Client: My target is a large polyvalent protein associated domain-containing protein from Bacillota, possibly just one domain of it: MQRLRKERTEEALWDCVTAYQDFEFHTYSGLPYSYHMKYGRSGTYTKELWINRREKSKSLVWSSVRSAYQKVLELQQESERPVVERPKALGDIRGITYIYGIFYEFALLEMPEKAKEKIALQTAGQKSPEK

My starting design is a 69-residue minibinder: MRFSLEELRDRALHLIREFARRGLGEPVSDREVTVDGRRYNPDDLPDDPDELEELIAAFRRAWREALAQ

In silico complex, binder last:
Amino acid sequence: MQRLRKERTEEALWDCVTAYQDFEFHTYSGLPYSYHMKYGRSGTYTKELWINRREKSKSLVWSSVRSAYQKVLELQQESERPVVERPKALGDIRGITYIYGIFYEFALLEMPEKAKEKIALQTAGQKSPEK
Amino acid sequence: MRFSLEELRDRALHLIREFARRGLGEPVSDREVTVDGRRYNPDDLPDDPDELEELIAAFRRAWREALAQ
Repeated sequence: MQRLRKERTEEALWDCVTAYQDFEFHTYSGLPYSYHMKYGRSGTYTKELWINRREKSKSLVWSSVRSAYQKVLELQQESERPVVERPKALGDIRGITYIYGIFYEFALLEMPEKAKEKIALQTAGQKSPEK
Repeated sequence: MRFSLEELRDRALHLIREFARRGLGEPVSDREVTVDGRRYNPDDLPDDPDELEELIAAFRRAWREALAQ
């Protein structure tokens, strides 16, 4: 994600999150998910991400995303793409597993090899393999 | 159904306006942009949900590509 390498700001993160609505992300365990955003009465986005689920919508408040991002920026002082071993290392935040998967896709952090293997296996199982 | 026709049209309108405002795609005017060689403006949106979904997807791909540059 070049924008976030050039500009480590909340504004740049917001733009990336907005552009990646309905993109397929994966959790640490390999579970695919996506999100959308809603417009408020003013015609601007509310500060929420709505996880696309089958039963009940779950929202992530932007302040949670901001808090996790501040933790990532702290870790990035030592490495441009720090390995974050598990989602809760970014904070005790409701929905942190989704935020972690988003940050992985944006190249803000690296997953451990075991988690990457699970995503690869899950992605291969979702594709129609050459047969 | 996740999004109604009205919701799809609203999302398409916001994307066209956002592209024009940010200078994304190939601007034709303050209200019209070209994405993937096709022109779009707020006054001439398709009425078909499938076409609207394709439009939204095309704009988001172009936006994501711009962010990767």

Where does it sit?

Consultant: Its two helices face a helical stretch of the target around Asp15, Thr18, Ala19 and Tyr20, the adjoining loop from Gln21 to Phe23, and loop residues including His36 and Tyr39. All structures and binding outcomes here are computed, and none has been measured. Each variant is compared with the baseline, the best design so far.

Client: Is the binder likely to gain or lose affinity with leucine in place of both His14 and Arg60, and lysine in place of Arg64?

Consultant: Likely to lose a great deal. His14 rests against the target's Tyr39. Arg60 forms a salt bridge with the target's Asp22, and both arginines hydrogen-bond to the target's backbone. Leucine's side chain cannot make such polar links, but the variant has no reliable placement, and the replacements can't be judged separately.

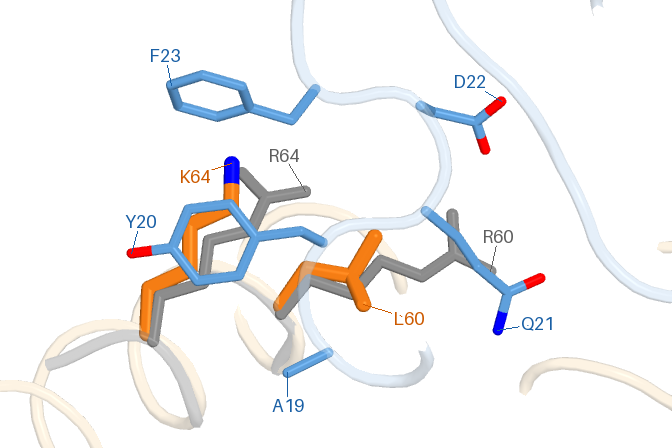
Lysine for Arg64 and leucine for Arg60, overlaid on the earlier pose near target Ala19 to Phe23, with old side chains gray, new ones orange and target residues blue. Dashes in these pictures mark polar contacts in a single prediction; the text counts only contacts that most of the models share.

Client: What does asparagine in place of His14 do?

Consultant: Decline, as predicted. Asparagine still touches the target's Tyr39, but the binder's Arg11 trades a hydrogen bond to the target's Met37 backbone for a salt bridge with Asp22. The binder's Leu67 also loses the target's Arg3 while reaching Asp15. The cost may lie in this rearrangement.

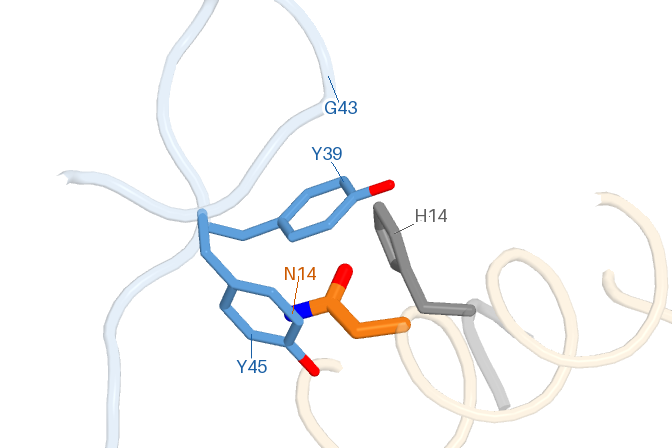
Asparagine for His14, with target Tyr39, Gly43 and Tyr45.

Client: Is binding preserved with phenylalanine in place of Trp63?

Consultant: No, it's predicted to fall sharply, with no dependable pose. Trp63, on the second helix, covers the target's Thr18 and Ala19. In this baseline, the smaller ring may cover them too poorly.

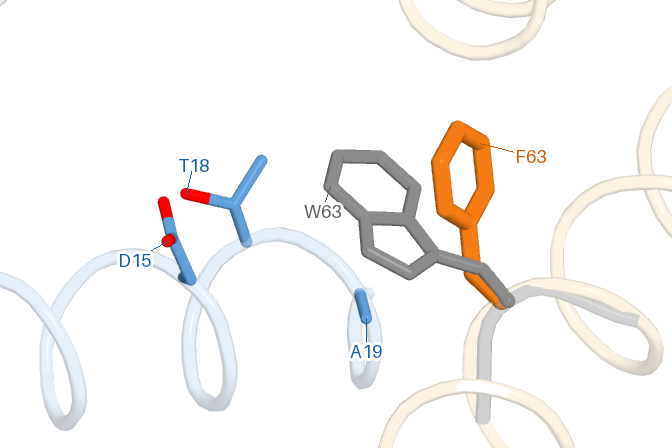
Phenylalanine for Trp63, overlaid on the earlier pose near target Asp15, Thr18 and Ala19.

Client: Should I worry about methionine in place of Leu55?

Consultant: No, it's expected to enhance binding, and it joins the baseline. Neither side chain at this second-helix position keeps in touch with the target, so the contacts don't explain the gain.

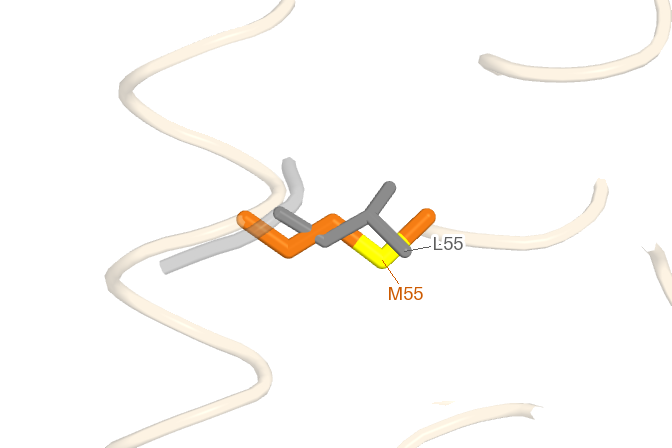
Methionine for Leu55, with no target residue close enough to show.

Client: Would methionine in place of Phe3 gain or lose affinity?

Consultant: It's predicted to lose heavily, and the complex becomes uncertain. Phe3, in the binder's opening loop, lies against the target's His36. A flat, rigid ring probably suits that neighbour better than a flexible chain.

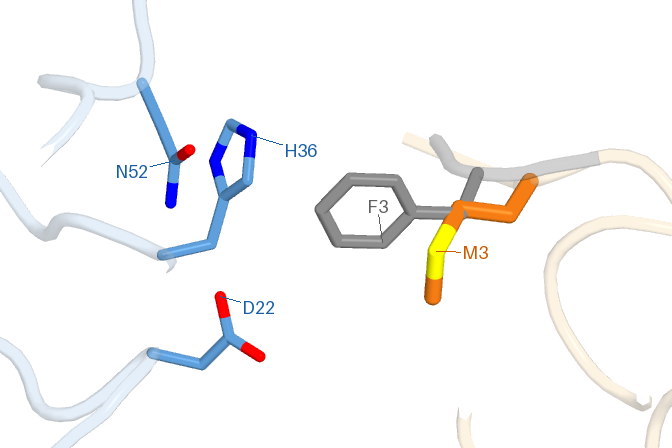
Methionine for Phe3, with target Asp22, His36 and Asn52.

Client: Give me a word for tryptophan in place of Arg22, alanine in place of Leu67 and tyrosine in place of Gln69.

Consultant: Decline, a steep one in the prediction, without a trustworthy pose. In the baseline, Arg22 pairs with the target's Asp15, Leu67 nestles against its Arg3, Asp15 and Cys16, and Gln69's backbone bonds to its Lys6. Lost charge or lost bulk could each matter, but no single replacement is isolated.

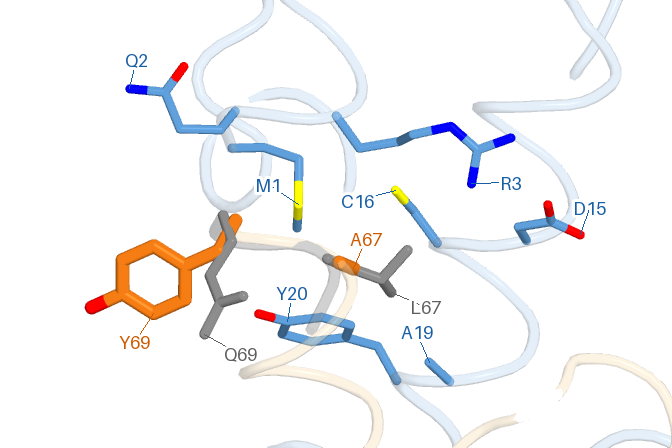
Alanine for Leu67 and tyrosine for Gln69, overlaid on the earlier pose near target Arg3, Asp15 and Cys16.

Client: Does binding survive asparagine in place of Arg64?

Consultant: It's predicted to be greatly reduced, with no convincing placement. Arg64 lies along the target's Ala19, Tyr20 and Phe23 and hydrogen-bonds to the backbone of Ala19 and Gln21. Asparagine is probably too short to do both jobs.

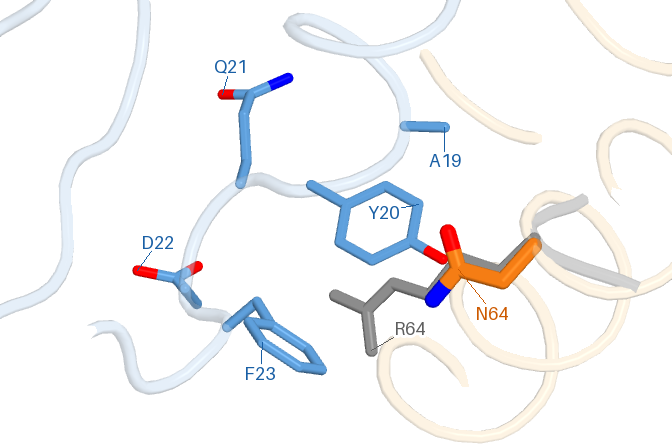
Asparagine for Arg64, overlaid on the earlier pose near target Ala19 to Phe23.

Client: Is phenylalanine in place of Leu67 cause for concern?

Consultant: Yes, binding is predicted to worsen greatly, and the pose is unresolved. Leu67 fits against the target's Arg3, Asp15 and Cys16, with a backbone-to-backbone hydrogen bond to Arg3. A broader ring may not fit while keeping the backbones that close.

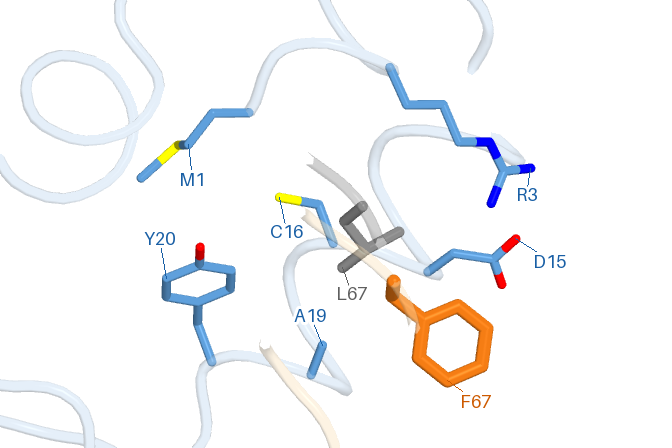
Phenylalanine for Leu67, with target Arg3, Asp15, Cys16 and Ala19.

Client: Which way does affinity go with lysine in place of Arg64, on its own?

Consultant: Far down, by prediction, again without a settled pose. Lysine keeps the charge, so charge alone seems insufficient. Arginine's flat guanidinium group can donate hydrogen bonds in several directions, which probably suits the target's backbone at Ala19 and Gln21.

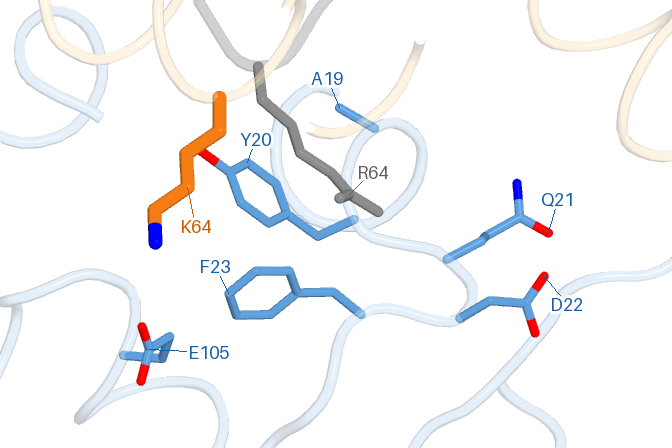
Lysine for Arg64, with target Ala19 to Phe23 and Glu105.

Client: A verdict on glycine in place of Ala68?

Consultant: Decline, computed to be large. Ala68 only grazes the target's Gln2, but with glycine its neighbours shift. The binder's Leu67 gains a backbone bond to the target's Met1 and stops resting on Arg3, while the binder's Gln69 loses its bond to the target's Lys6. Glycine's flexibility may loosen the helix end.

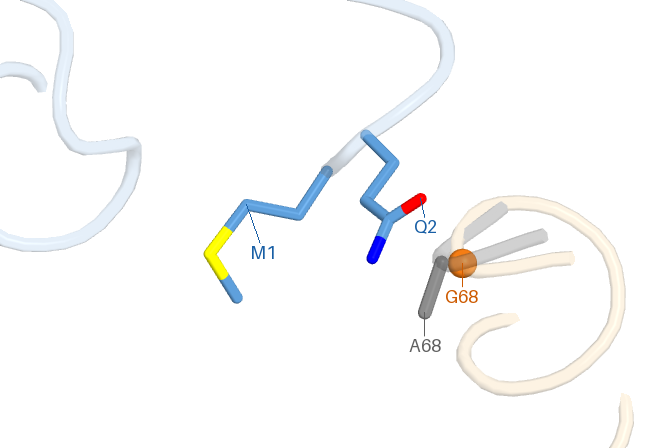
Glycine for Ala68, with target Met1 and Gln2.

Client: Is binding retained with glutamine in place of Met1?

Consultant: Retained and improved, the prediction says, so this becomes the baseline. Met1 touches the target's Asn52, whereas glutamine finds no lasting partner here. The binder's Arg2, however, gains a salt bridge with the target's Asp22 and a hydrogen bond to Asn52, which may account for the benefit.

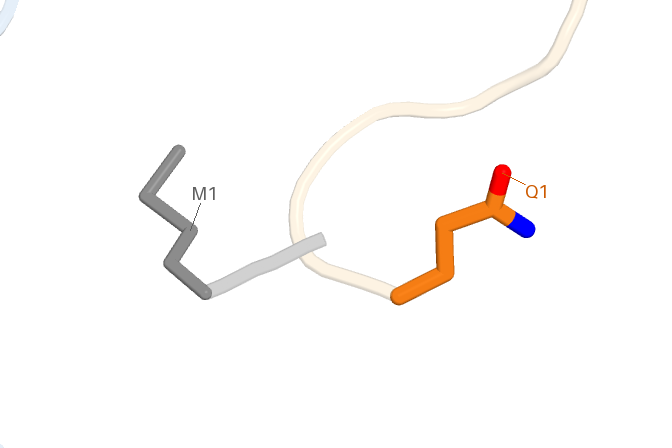
Glutamine for Met1, with the old binder overlaid on the new pose and no target residue close enough to show.

Client: Should I worry about asparagine in place of both His14 and Arg60, with phenylalanine in place of Trp63?

Consultant: No, predicted binding improves, and all three enter the baseline. Asn14 keeps the target's Tyr39 but drops Tyr45. Asn60 replaces Arg60's salt bridge with hydrogen bonds to the target's Asp22 and Gln21 backbone, and Phe63 still covers Thr18 and Ala19.

The pose also shifts. The binder's Arg11 leaves the target's Met37 for Asp22 and His36, the binder's Phe3 reaches Asn52, and its Arg2 gives up its recent links. Asn14 and Phe63 each hurt alone in the starting design, so context evidently matters, and no one replacement earns the credit.

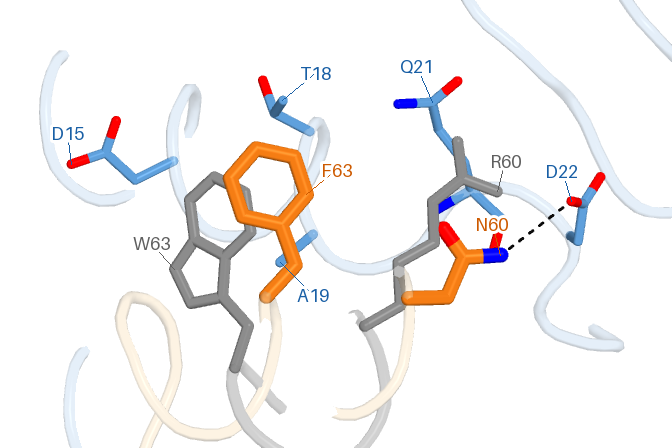
Phenylalanine for Trp63 and asparagine for Arg60, with target Thr18, Ala19, Gln21 and Asp22.

Client: Is aspartate in place of Asn14 likely to gain or lose affinity?

Consultant: Likely neither; predicted affinity holds, and the baseline keeps asparagine. Aspartate stays against the target's Tyr39, adds a hydrogen bond to its backbone and touches Tyr45. The cost of shielding a charge from water might offset those additions.

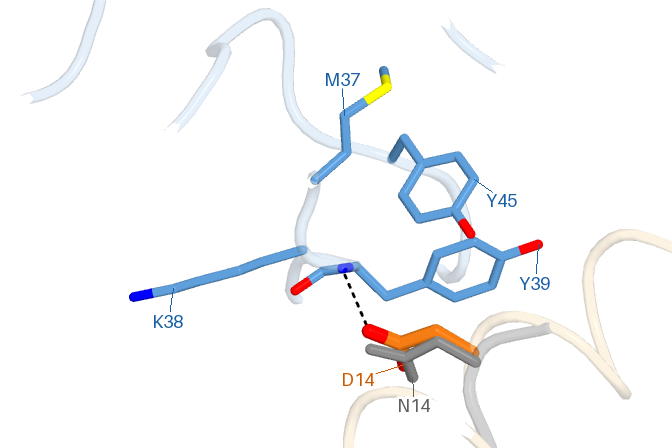
Aspartate for Asn14, with target Met37, Lys38, Tyr39 and Tyr45.

Client: Sum up the effect of methionine in place of Arg11, proline in place of Ile56 and serine in place of Asn60.

Consultant: Decline, predicted to be severe, with no credible pose. Arg11 and Asn60 both bond to the target's Asp22, which Ile56 just brushes. Methionine removes a charge, serine shortens the reach, and proline can disrupt a helix. Any of them could be responsible.

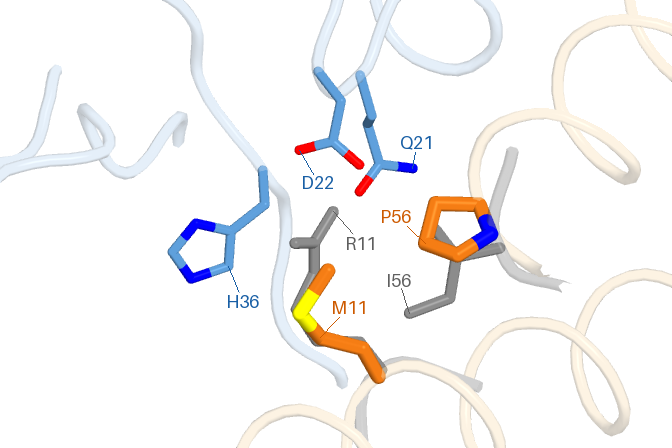
Methionine for Arg11 and proline for Ile56, overlaid on the earlier pose near target Gln21, Asp22 and His36.

Client: Is binding preserved with arginine in place of Leu13?

Consultant: Yes, essentially preserved in the prediction, and the baseline stands. Neither residue at this first-helix position consistently meets the target, which probably explains the tolerance.

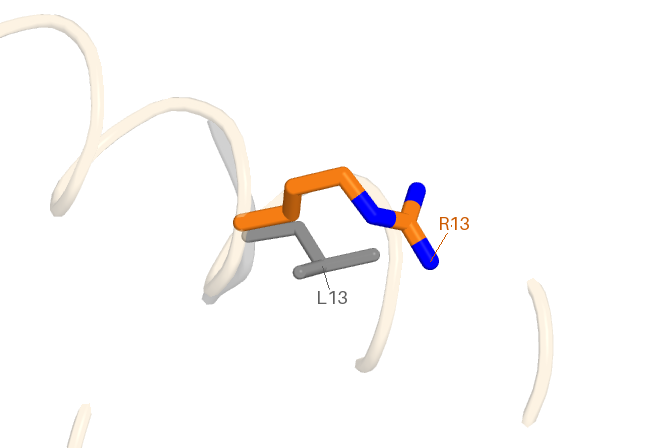
Arginine for Leu13, with no target residue close enough to show.

Client: Should leucine in place of Phe63 worry me?

Consultant: Yes, binding is expected to worsen considerably. Leucine keeps the target's Ala19 but loses Thr18, which the binder's Glu18 now touches instead. This patch seems to need an aromatic ring's breadth, with the preferred ring depending on the surrounding design.

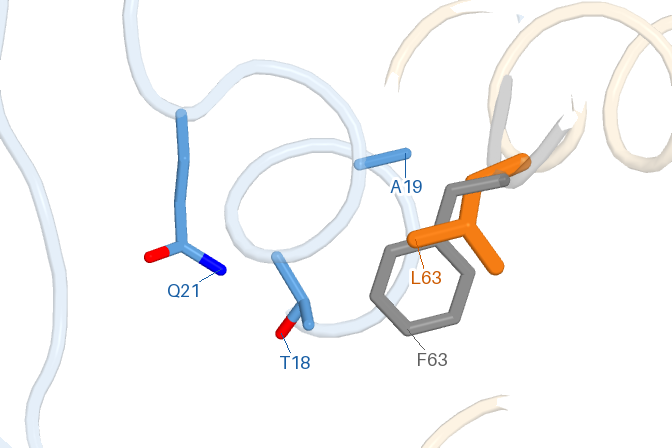
Leucine for Phe63, with target Thr18, Ala19 and Gln21.

Client: Does proline in place of Asp30 raise or lower affinity?

Consultant: Probably neither; computed affinity is about level, so Asp30 stays. This binder loop position makes no sustained target contact with either residue, and loops often accommodate proline.

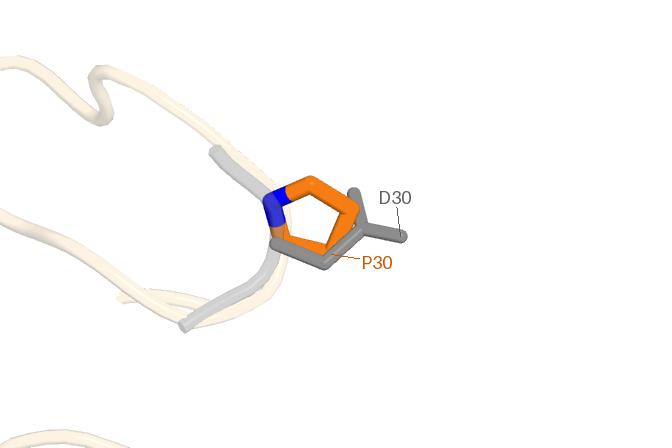
Proline for Asp30, with no target residue close enough to show.

Client: Your a verdict on valine in place of Arg11, glutamate in place of Arg21 and glutamine in place of Ala68?

Consultant: Decline, a large one by prediction, and the placement is doubtful. In the baseline, Arg11 engages the target's Asp22 and His36, Arg21 leans on its Thr44, and Ala68 skims its Gln2 and Arg3. Losing the Asp22 salt bridge is a plausible cause, but the other replacements may contribute.

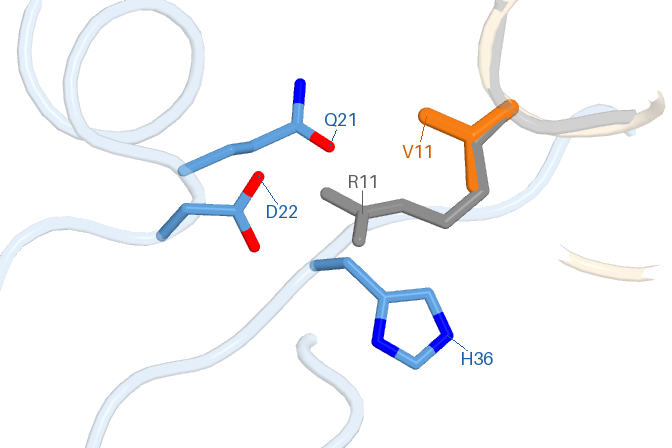
Valine for Arg11, overlaid on the earlier pose near target Gln21, Asp22 and His36.

Client: Does binding hold with glutamate in place of Asp10?

Consultant: Yes, it's predicted to stay much the same, leaving the baseline unchanged. The replacement keeps the charge, and neither residue at this first-helix position regularly contacts the target.

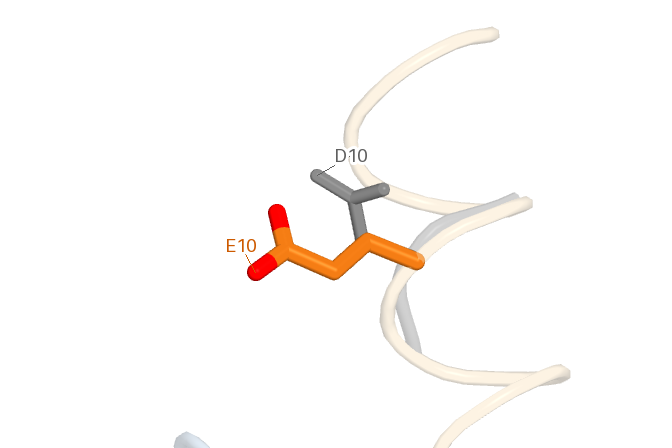
Glutamate for Asp10, with no target residue close enough to show.

Client: So which design comes out best?

Consultant: The one carrying Gln1, Asn14, Met55, Asn60 and Phe63. Its modelled interface is confident, and it's predicted to bind far better than the start: QRFSLEELRDRALNLIREFARRGLGEPVSDREVTVDGRRYNPDDLPDDPDELEEMIAAFNRAFREALAQ

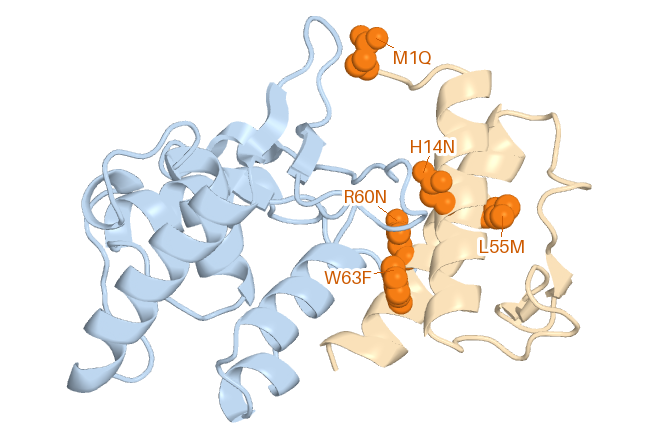
The whole final complex, with the target pale blue, the binder pale orange and side chains that differ from the start as orange spheres.

Client: What does this target want from a binder?

Consultant: The predictions favor a second helix fitted closely to the target's Asp15 to Phe23 stretch. On the binder, that means arginine at 64 for backbone hydrogen bonds and packing, an aromatic ring at 63 over the target's Thr18 and Ala19, and leucine at 67 beside its Arg3 and Asp15. An aromatic ring at binder position 3 suits the target's His36.

They also favor polar partners for the target's acids: the binder's Arg11 and Asn60 for Asp22, and its Arg22 for Asp15, though none is replaced alone. The binder's Asn14, Arg17 and Glu18 gather around the target's Tyr39, and aspartate serves about equally at 14. Gln1, which ends up against the target's Arg53 and Arg54, and Met55, whose benefit is unexplained, are both preferred.

The predictions argue against lysine or asparagine at binder position 64, leucine at 63, phenylalanine at 67, methionine at 3 and glycine at 68, while positions 10, 13 and 30 tolerate the replacements tried. They favor Asn14 and Phe63 together with Asn60 in the later baseline, but neither Asn14 nor Phe63 alone in the starting design.